The target is an alkylhydroperoxidase from Actinomycetes.

Target sequence: MSRLNIAEAAPASYQALIRSQRAVHDSPLDNALCELVKIRVSQLNGCLFCIDMHTTQARRDGESEQRLHHLAAWHESPLYDERERAALAYAEAVTRCENVGDAQWADLRARFPAEEELGHLVLQVALINALNRLAVPLRTEPLLGSPMA

Starting nanobody sequence: EVQLLESGGGLVQPGGSLRLSCAASGFKFKYAAMSWVRQAPGKGPEWVSGILGYEGDTYYARSVEGRFTISRDNSKNTLYLQMNSLRAEDTAVYYCAKDKNLQLVDSIDGIEHRGQGTLVTVSS

Modelled complex:
Amino acid sequence: MSRLNIAEAAPASYQALIRSQRAVHDSPLDNALCELVKIRVSQLNGCLFCIDMHTTQARRDGESEQRLHHLAAWHESPLYDERERAALAYAEAVTRCENVGDAQWADLRARFPAEEELGHLVLQVALINALNRLAVPLRTEPLLGSPMA
Amino acid sequence: EVQLLESGGGLVQPGGSLRLSCAASGFKFKYAAMSWVRQAPGKGPEWVSGILGYEGDTYYARSVEGRFTISRDNSKNTLYLQMNSLRAEDTAVYYCAKDKNLQLVDSIDGIEHRGQGTLVTVSS
């Protein structure tokens, strides 16, 4: 059971987070890559609601089961390209509160040379962390399937 | 208990218009994100449009943008879909849906509850 309905308790602030996430979706940054980032960050933060939701979305959008299964150990998997690997490494460092060093930043920038894409990746990582940090302590329950599916 | 009751479906010619309504009860409607989802015969469901609670930002699938308008009346707990310039491919059962959050962009997978649906047929 959820401890608090955040949309009712703080509607303006919550809606601002949702608008930001939708702006990332509408940006030039690839949405399949964003789903991988959101899932990996949600795994690291232990957010079952977000893992359930984003793995369901990724599968509907054509993501392979094998890539989803490998994601928790993506470092050792050959199934991700260099942009995906750079994004996942960045997302992990930020989520773990590790230093993102100059060499790592330079590599990320090289993989995302369009500044709009890079800026939205940085925002995506911050946003999913914020959403995880709402859902986990508030005990938001996963849907475990849509009444439409 | 959440209840959603759609109305306003019917038969209409291509290029025509319809307005769908959805009466909502059993939850605090003004804070809830709401969606319309449609399912054409023999096809999977397709998210059509969504509206945030509170300030009411609206979002549309590419296939309907510019032709459909979602709106809500929080004083009447009612969701609307104005459908203009209808095409044969808009033929479907349309469902009013309470969406847990619209952060799953353009997706049916965030839907918590749906109504029974109302049939829209676009045919000569």

Every structure and binding effect described here is a computed prediction, and none is an experimental finding.

Is Ile111Met, in the binder's CDR3 loop, bad news for binding? Yes, binding is predicted to suffer. Ile111 rests against the target's Pro147 and Met148, whereas methionine only grazes Leu143 and Pro147. A compact, branched side chain may fit this nonpolar stretch better than a flexible one. The starting design remains the incumbent, the best so far, on which the next round builds.

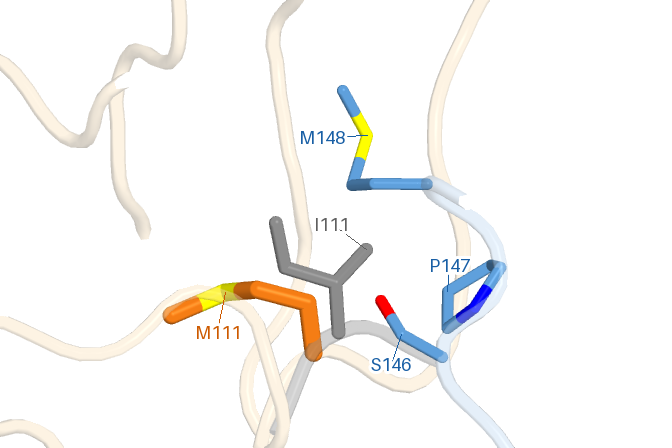
Ile111Met, with the old side chain gray, the new one orange, and target Ser146, Pro147 and Met148 blue. Only one of the repeated predictions is pictured each time, with dashes for its possible hydrogen bonds; the description keeps to bonds found in a majority of the models.

How would binding shift if CDR3 took on Asn101Ile? The model suggests it would hardly move. Asparagine skims the target's Tyr14 and Phe49, while isoleucine settles against Tyr14 and Ile18. However, binder Leu104, Val105 and Arg114 lose contacts, which may cancel the hydrophobic gain. Asn101 stays.

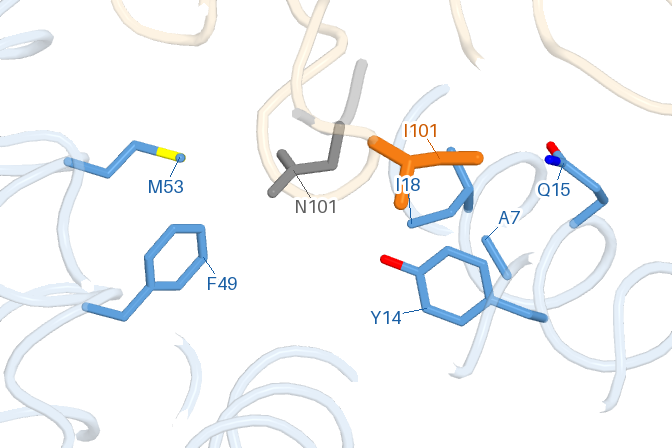
Asn101Ile among target residues including Tyr14, Ile18 and Phe49.

What verdict describes the predicted effect of Ile111Trp in CDR3? Decline. Tryptophan keeps isoleucine's contact with target Met148 but gives up Pro147, and binder Leu104 and Val105 also lose packing. With methionine faring poorly too, shape seems to matter here beyond hydrophobicity alone. The incumbent stands.

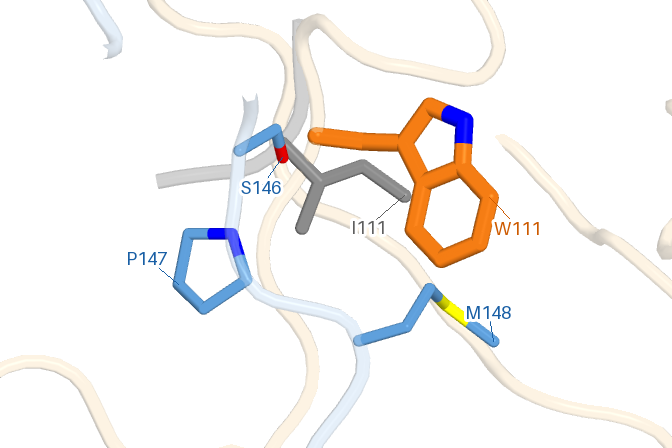
Ile111Trp beside target Ser146, Pro147 and Met148.

Would swapping the incumbent for the CDR1 variant Lys28Thr improve our binder? No, the prediction is a lateral move. Lysine lies against target Glu8 and forms a salt bridge with it, while the short, neutral threonine scarcely reaches it. The charge pair apparently adds little, as is common when water competes for both partners. Lys28 is retained.

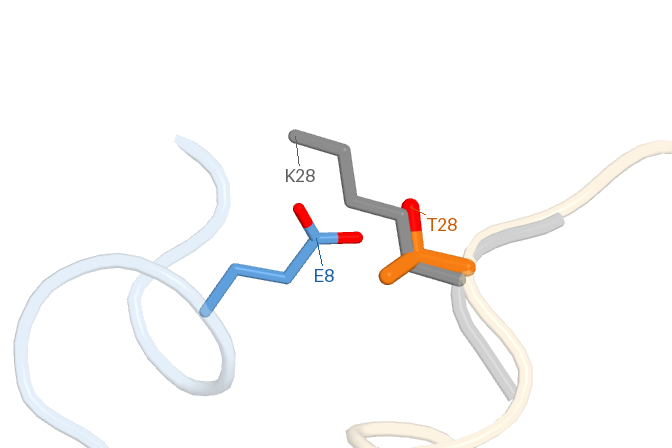
Lys28Thr beside target Glu8.

Does Glu55Gln, in CDR2, spell trouble? No, it is neutral news for predicted binding. A salt bridge to target Arg19 becomes a hydrogen bond to the same residue. The similarly sized amide seems an adequate partner, perhaps because binder Asp57 still offers the arginine a negative charge. The mutation is not adopted.

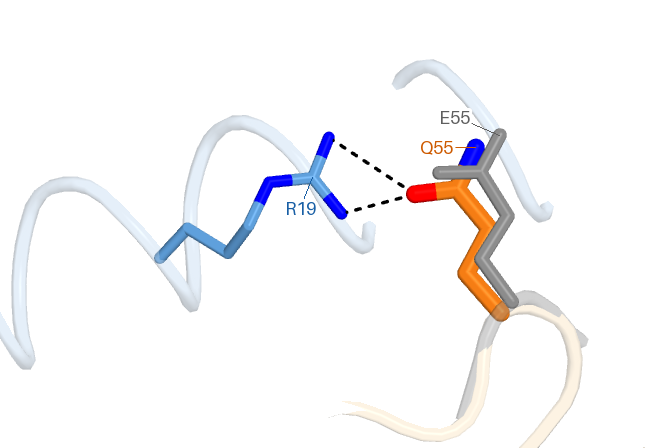
Glu55Gln beside target Arg19.

What would happen to binding with Leu52Ser and Tyr59Leu in CDR2, plus Glu112Gln in CDR3? It would be expected to weaken. Leu52 covers the target's Gln15 and Ile18, but serine only brushes Gln15. Leucine at 59 preserves tyrosine's contact with target Arg22, and Gln112 sits more firmly on target Leu143 than glutamate does. Binder Asp57, Leu104 and Val105 also lose packing. Removing the hydrophobic Leu52 is a plausible cost, though this round cannot separate the mutations. All three are dropped.

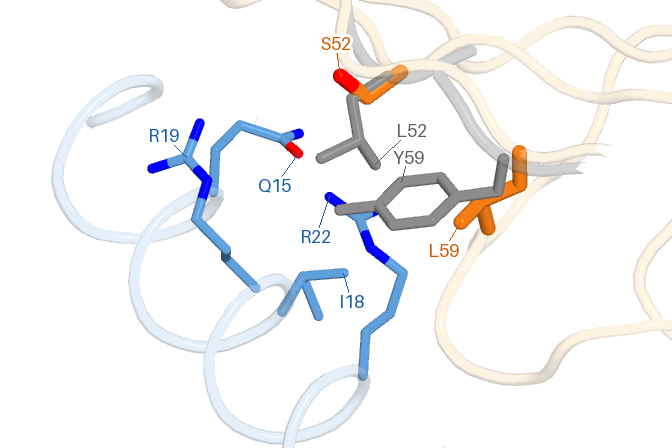
Leu52Ser and Tyr59Leu with target Gln15, Ile18, Arg19 and Arg22.

What is the modelled consequence of Glu112Tyr in CDR3? Decline. Like glutamate, tyrosine makes only glancing contact with the target's Leu143 and Pro147, so the ring earns no new packing. Meanwhile binder Gln103 and Val105 lose their hold on target Met53 and His25, respectively, and binder Arg114 loses its hydrogen bond to the Pro147 backbone. The added bulk may disturb the loop, and Glu112 stays.

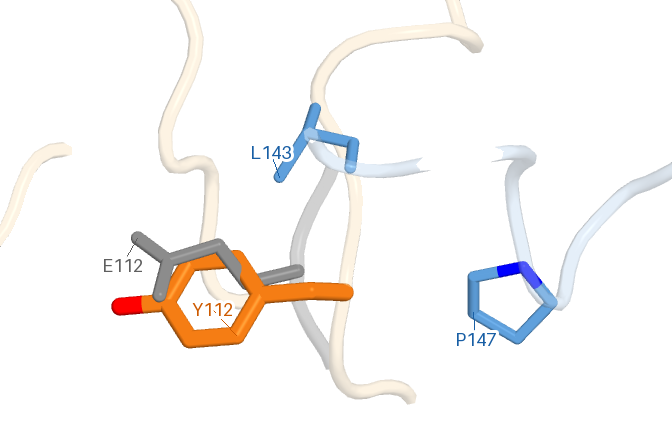
Glu112Tyr beside target Leu143 and Pro147.

Would the CDR3 variant Val105Ile be an upgrade on the incumbent? No, it is computed to bind about as well. Both side chains lean on the target's Arg22 and His25, so the extra carbon finds no new partner. Elsewhere, binder Ile111 gains a backbone hydrogen bond to target Ser146 while binder Arg114 loses its bond to target Pro147. Valine is kept.

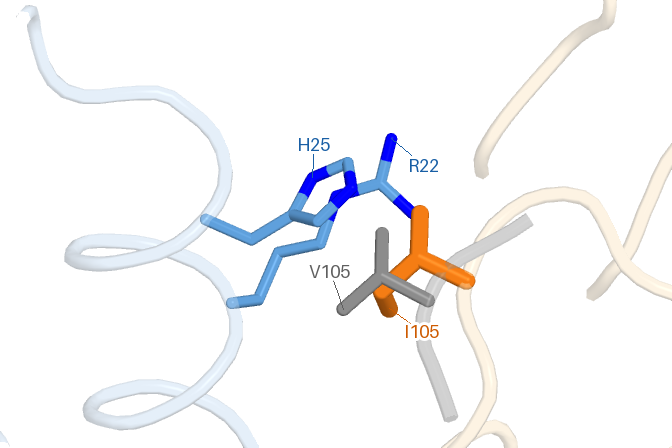
Val105Ile beside target Arg22 and His25.

Frankly, is Lys100Ala in CDR3 bad news? No, good news: predicted binding rises. Lysine lies against the target's Phe49 and Leu143, and alanine keeps only Leu143, while binder Ile111 slips off target Met148. Lost contacts do not explain a gain, but chemistry offers a possibility: holding a charge beside nonpolar residues means stripping away some of its water, a cost alanine avoids. This variant becomes the incumbent.

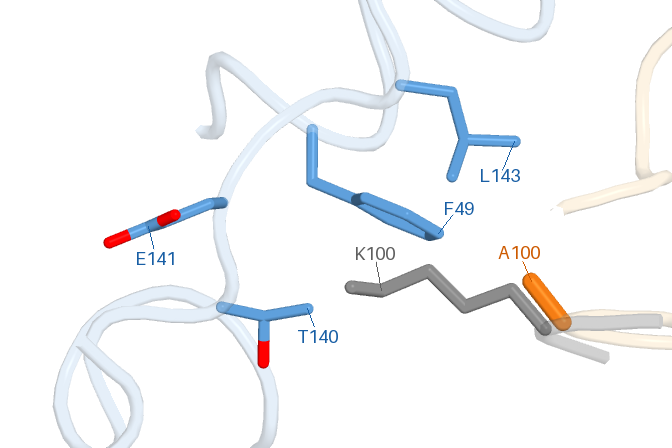
Lys100Ala with target Phe49, Thr140, Glu141 and Leu143.

How would binding respond to Tyr31Val in CDR1? It would weaken, according to the model. Tyrosine spans the target's Glu8 and Pro11, whereas valine meets Ala7 and Glu8 and leaves Pro11 behind. Aromatic rings often stack well on proline, so that may be the important loss. A new hydrogen bond from binder Asp106 to target His25 does not make up the difference, and Tyr31 stays.

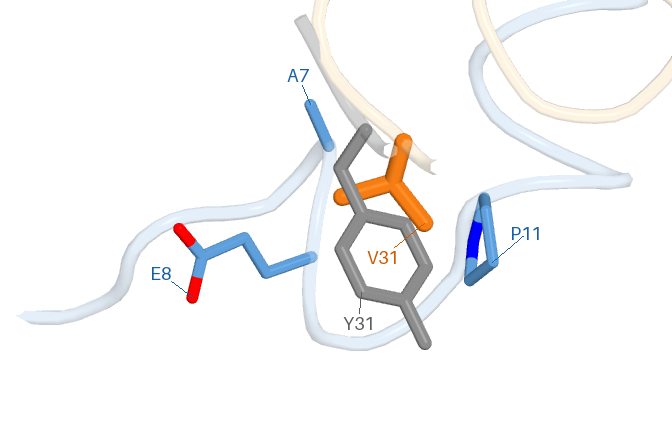
Tyr31Val beside target Ala7, Glu8 and Pro11.

Which verdict sums up the expected effect of Asp99Ile in CDR3? Negligible. Neither residue holds a lasting contact with the target, although the neighbours rearrange. Binder Asn101, Leu102 and Gln103 gain packing, while Asp57, Ala100 and Arg114 lose contacts, in what may be an even trade. The incumbent is unchanged.

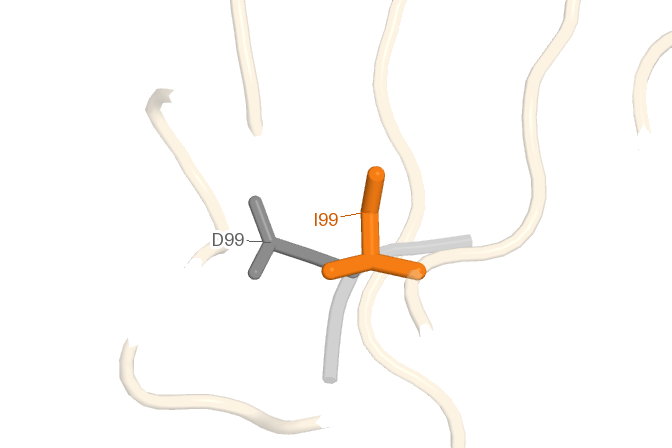
Asp99Ile, with no target residue near enough to draw.

Would trading the incumbent for His113Ala, at the end of CDR3, help? No, it is a sideways step in predicted binding. Histidine and alanine both sit at the fringe of target Pro147, which suggests that the imidazole ring does little at the interface. The mutation is not carried forward from this round.

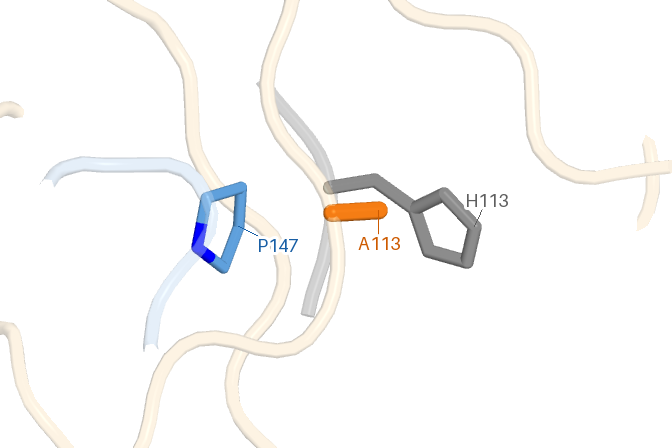
His113Ala beside target Pro147.

Is Tyr31Asp in CDR1, together with Asn101Asp and Leu104Val in CDR3, bad for binding? Yes, modelled binding suffers. Asp31 loses target Pro11 and puts a negative charge against target Glu8, whose salt bridge with binder Lys28 disappears. Asp101, like asparagine, makes only faint contacts. Position 104 moves from the target's Met53 and Gln57 to Gln21 and Arg22. Losing the tyrosine ring and pairing like charges could both hurt, but neither is isolated here. The set is discarded.

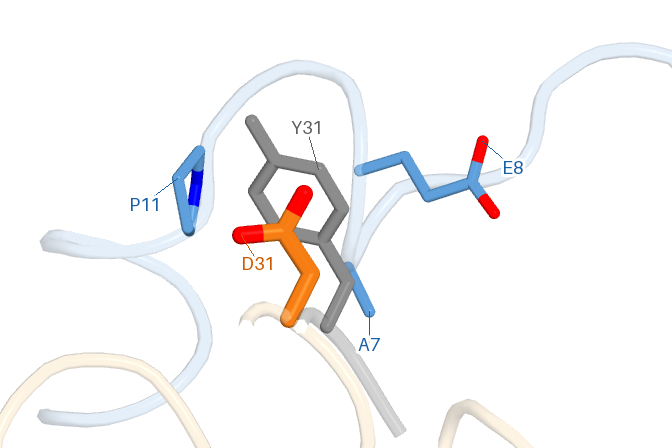
Tyr31Asp beside target Ala7, Glu8 and Pro11.

Which way would binding move with Gly110Phe in CDR3? It is predicted to fall. Glycine hardly meets target Leu143, while phenylalanine presses on target Met53 and Thr56. Binder Ser107 and Ile111 gain contacts, and Ala100 and Arg114 lose some. These changes do not clearly explain the decline, though a large ring may strain the loop. Gly110 remains in the incumbent.

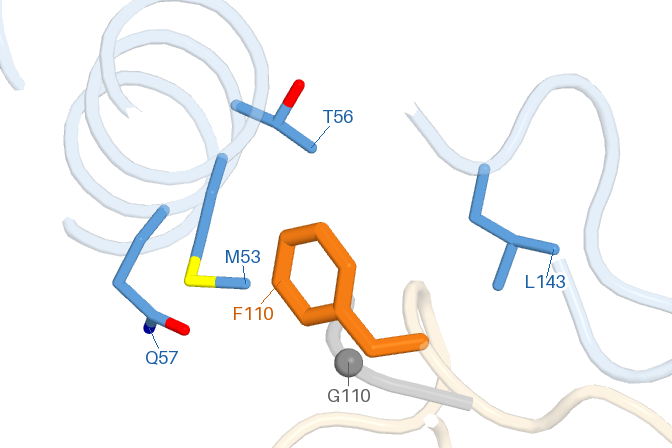
Gly110Phe with target Met53, Thr56, Gln57 and Leu143.

What verdict captures the computed effect of combining Gln103Ala, Gly110Ala and His113Ala in CDR3? Improvement. Ala103 keeps glutamine's contact with target Met53, Ala110 adds a light touch on Met53 to glycine's on Leu143, and position 113 stays marginal to target Pro147. Binder Leu104 now nestles against target His25, and binder Asp106 hydrogen-bonds to it. Small side chains may let the loop settle more comfortably. His113Ala alone is about neutral, hinting that the other mutations matter, but no single one can be credited. All three enter the incumbent.

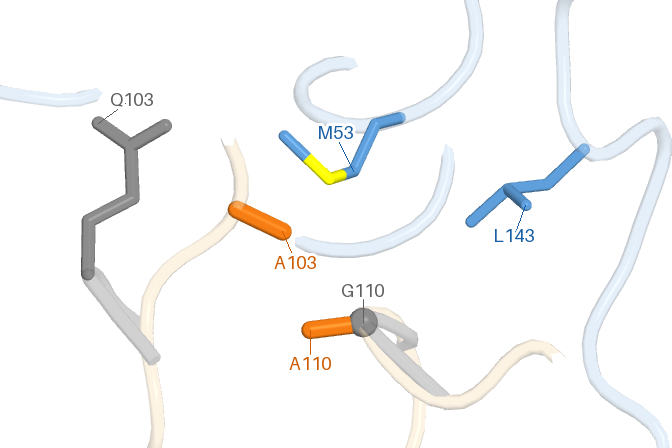
Gln103Ala and Gly110Ala near target Met53 and Leu143, with the old binder laid onto the new pose.

Would replacing the incumbent with its CDR1 variant Tyr31Lys improve matters? No, the model predicts a large setback. Tyrosine now covers the target's Ala7, Glu8 and Pro11, and lysine retains only Glu8, forming no salt bridge despite its opposite charge. Binder Lys28 loses Glu8 and binder Tyr54 loses target Ala12, and new contacts with target Gln15 and Ala7 fail to compensate. Every replacement tried at 31 abandons Pro11, supporting the idea that the ring's fit is what counts. Tyr31 is kept.

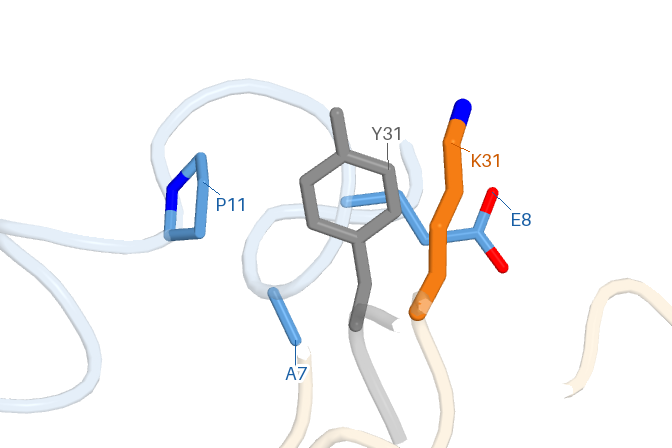
Tyr31Lys beside target Ala7, Glu8 and Pro11.

Is Asp106Gly, in CDR3, bad news for the binder? No, it is expected to bind better. Aspartate lies against target His25 and hydrogen-bonds to it, whereas glycine merely grazes target Arg22. The contacts do not account for the gain. Glycine may permit an easier backbone turn, or it may help to shed a negative charge in the region of target Asp26. The mutation joins the incumbent.

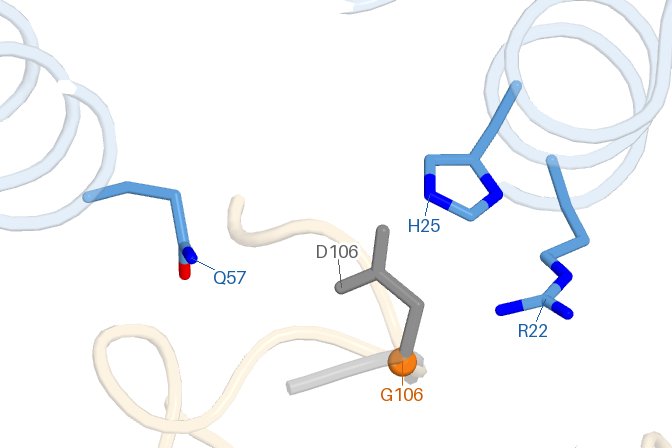
Asp106Gly with target Arg22, His25 and Gln57.

How would binding change with Tyr54Phe in CDR2 plus Ser107Lys and Asp109His in CDR3? It is predicted to weaken sharply. Phe54 preserves tyrosine's packing on the target's Pro11 and Ala12. Lys107 still touches target Gln57 but loses serine's hydrogen bond, and it brings a positive charge near target Lys38. His109 keeps target Thr56 and Gln57 and bonds to the Met53 backbone, but forfeits aspartate's salt bridge with target Arg60. The charge changes are the likeliest culprits, although neither is tested alone. None of the three is kept.

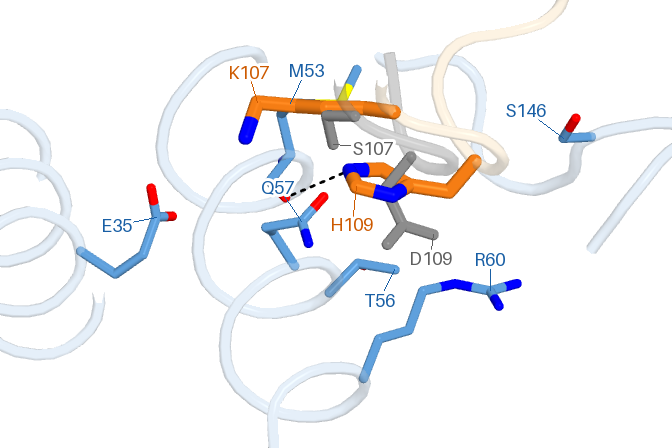
Asp109His and Ser107Lys among target residues including Met53, Thr56, Gln57 and Arg60.

The best design overall carries Lys100Ala, Gln103Ala, Asp106Gly, Gly110Ala and His113Ala, all in CDR3. It is predicted to bind far better than the starting nanobody, and its interface is modelled with confidence.

Final sequence: EVQLLESGGGLVQPGGSLRLSCAASGFKFKYAAMSWVRQAPGKGPEWVSGILGYEGDTYYARSVEGRFTISRDNSKNTLYLQMNSLRAEDTAVYYCAKDANLALVGSIDAIEARGQGTLVTVSS

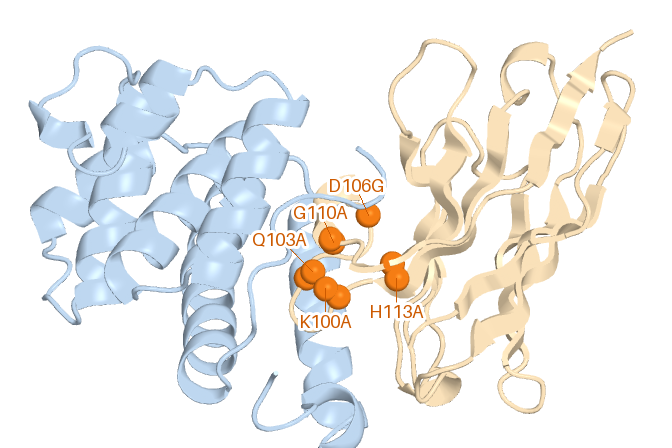
The whole final complex, with the target pale blue, the binder pale orange, and side chains that differ from the start as orange spheres.

So what does this target want from a binder? In CDR1, the predictions favor tyrosine at 31, lying across the target's Ala7, Glu8 and Pro11. In CDR2, the favored design places hydrophobic Leu52 on target Ile18, aromatic Tyr54 on target Pro11 and Ala12, and acidic residues at target Arg19, although a neutral amide serves about as well at 55.

In CDR3, the predictions favor small, uncharged residues: alanine at 100 beside target Phe49 and Leu143, glycine at 106, and alanines at 103, 110 and 113 as a group. Larger aliphatic residues supply much of the packing, with Leu102 on the target's Tyr14, Leu134, Ala135 and Thr140, Leu104 on its Gln21, Arg22 and His25, Ile108 on its Arg60 and Met148, and Ile111 on its Pro147. The binder's framework also surrounds target Met148 with Val37, Pro45, Tyr95 and Arg114, though these, like Leu102 and Ile108, are never varied. A small hydrogen-bonding residue at 107 for target Gln57 and an acid at 109 for target Arg60 look worth preserving.

The predictions argue against removing the ring at 31, putting bulky aromatics at 110 or 112, and exchanging Ile111 for methionine or tryptophan. They also disfavor lysine at 100 and, less certainly, at 107. Across these rounds, they reward a compact CDR3 with suitably placed charges more than they reward added contacts.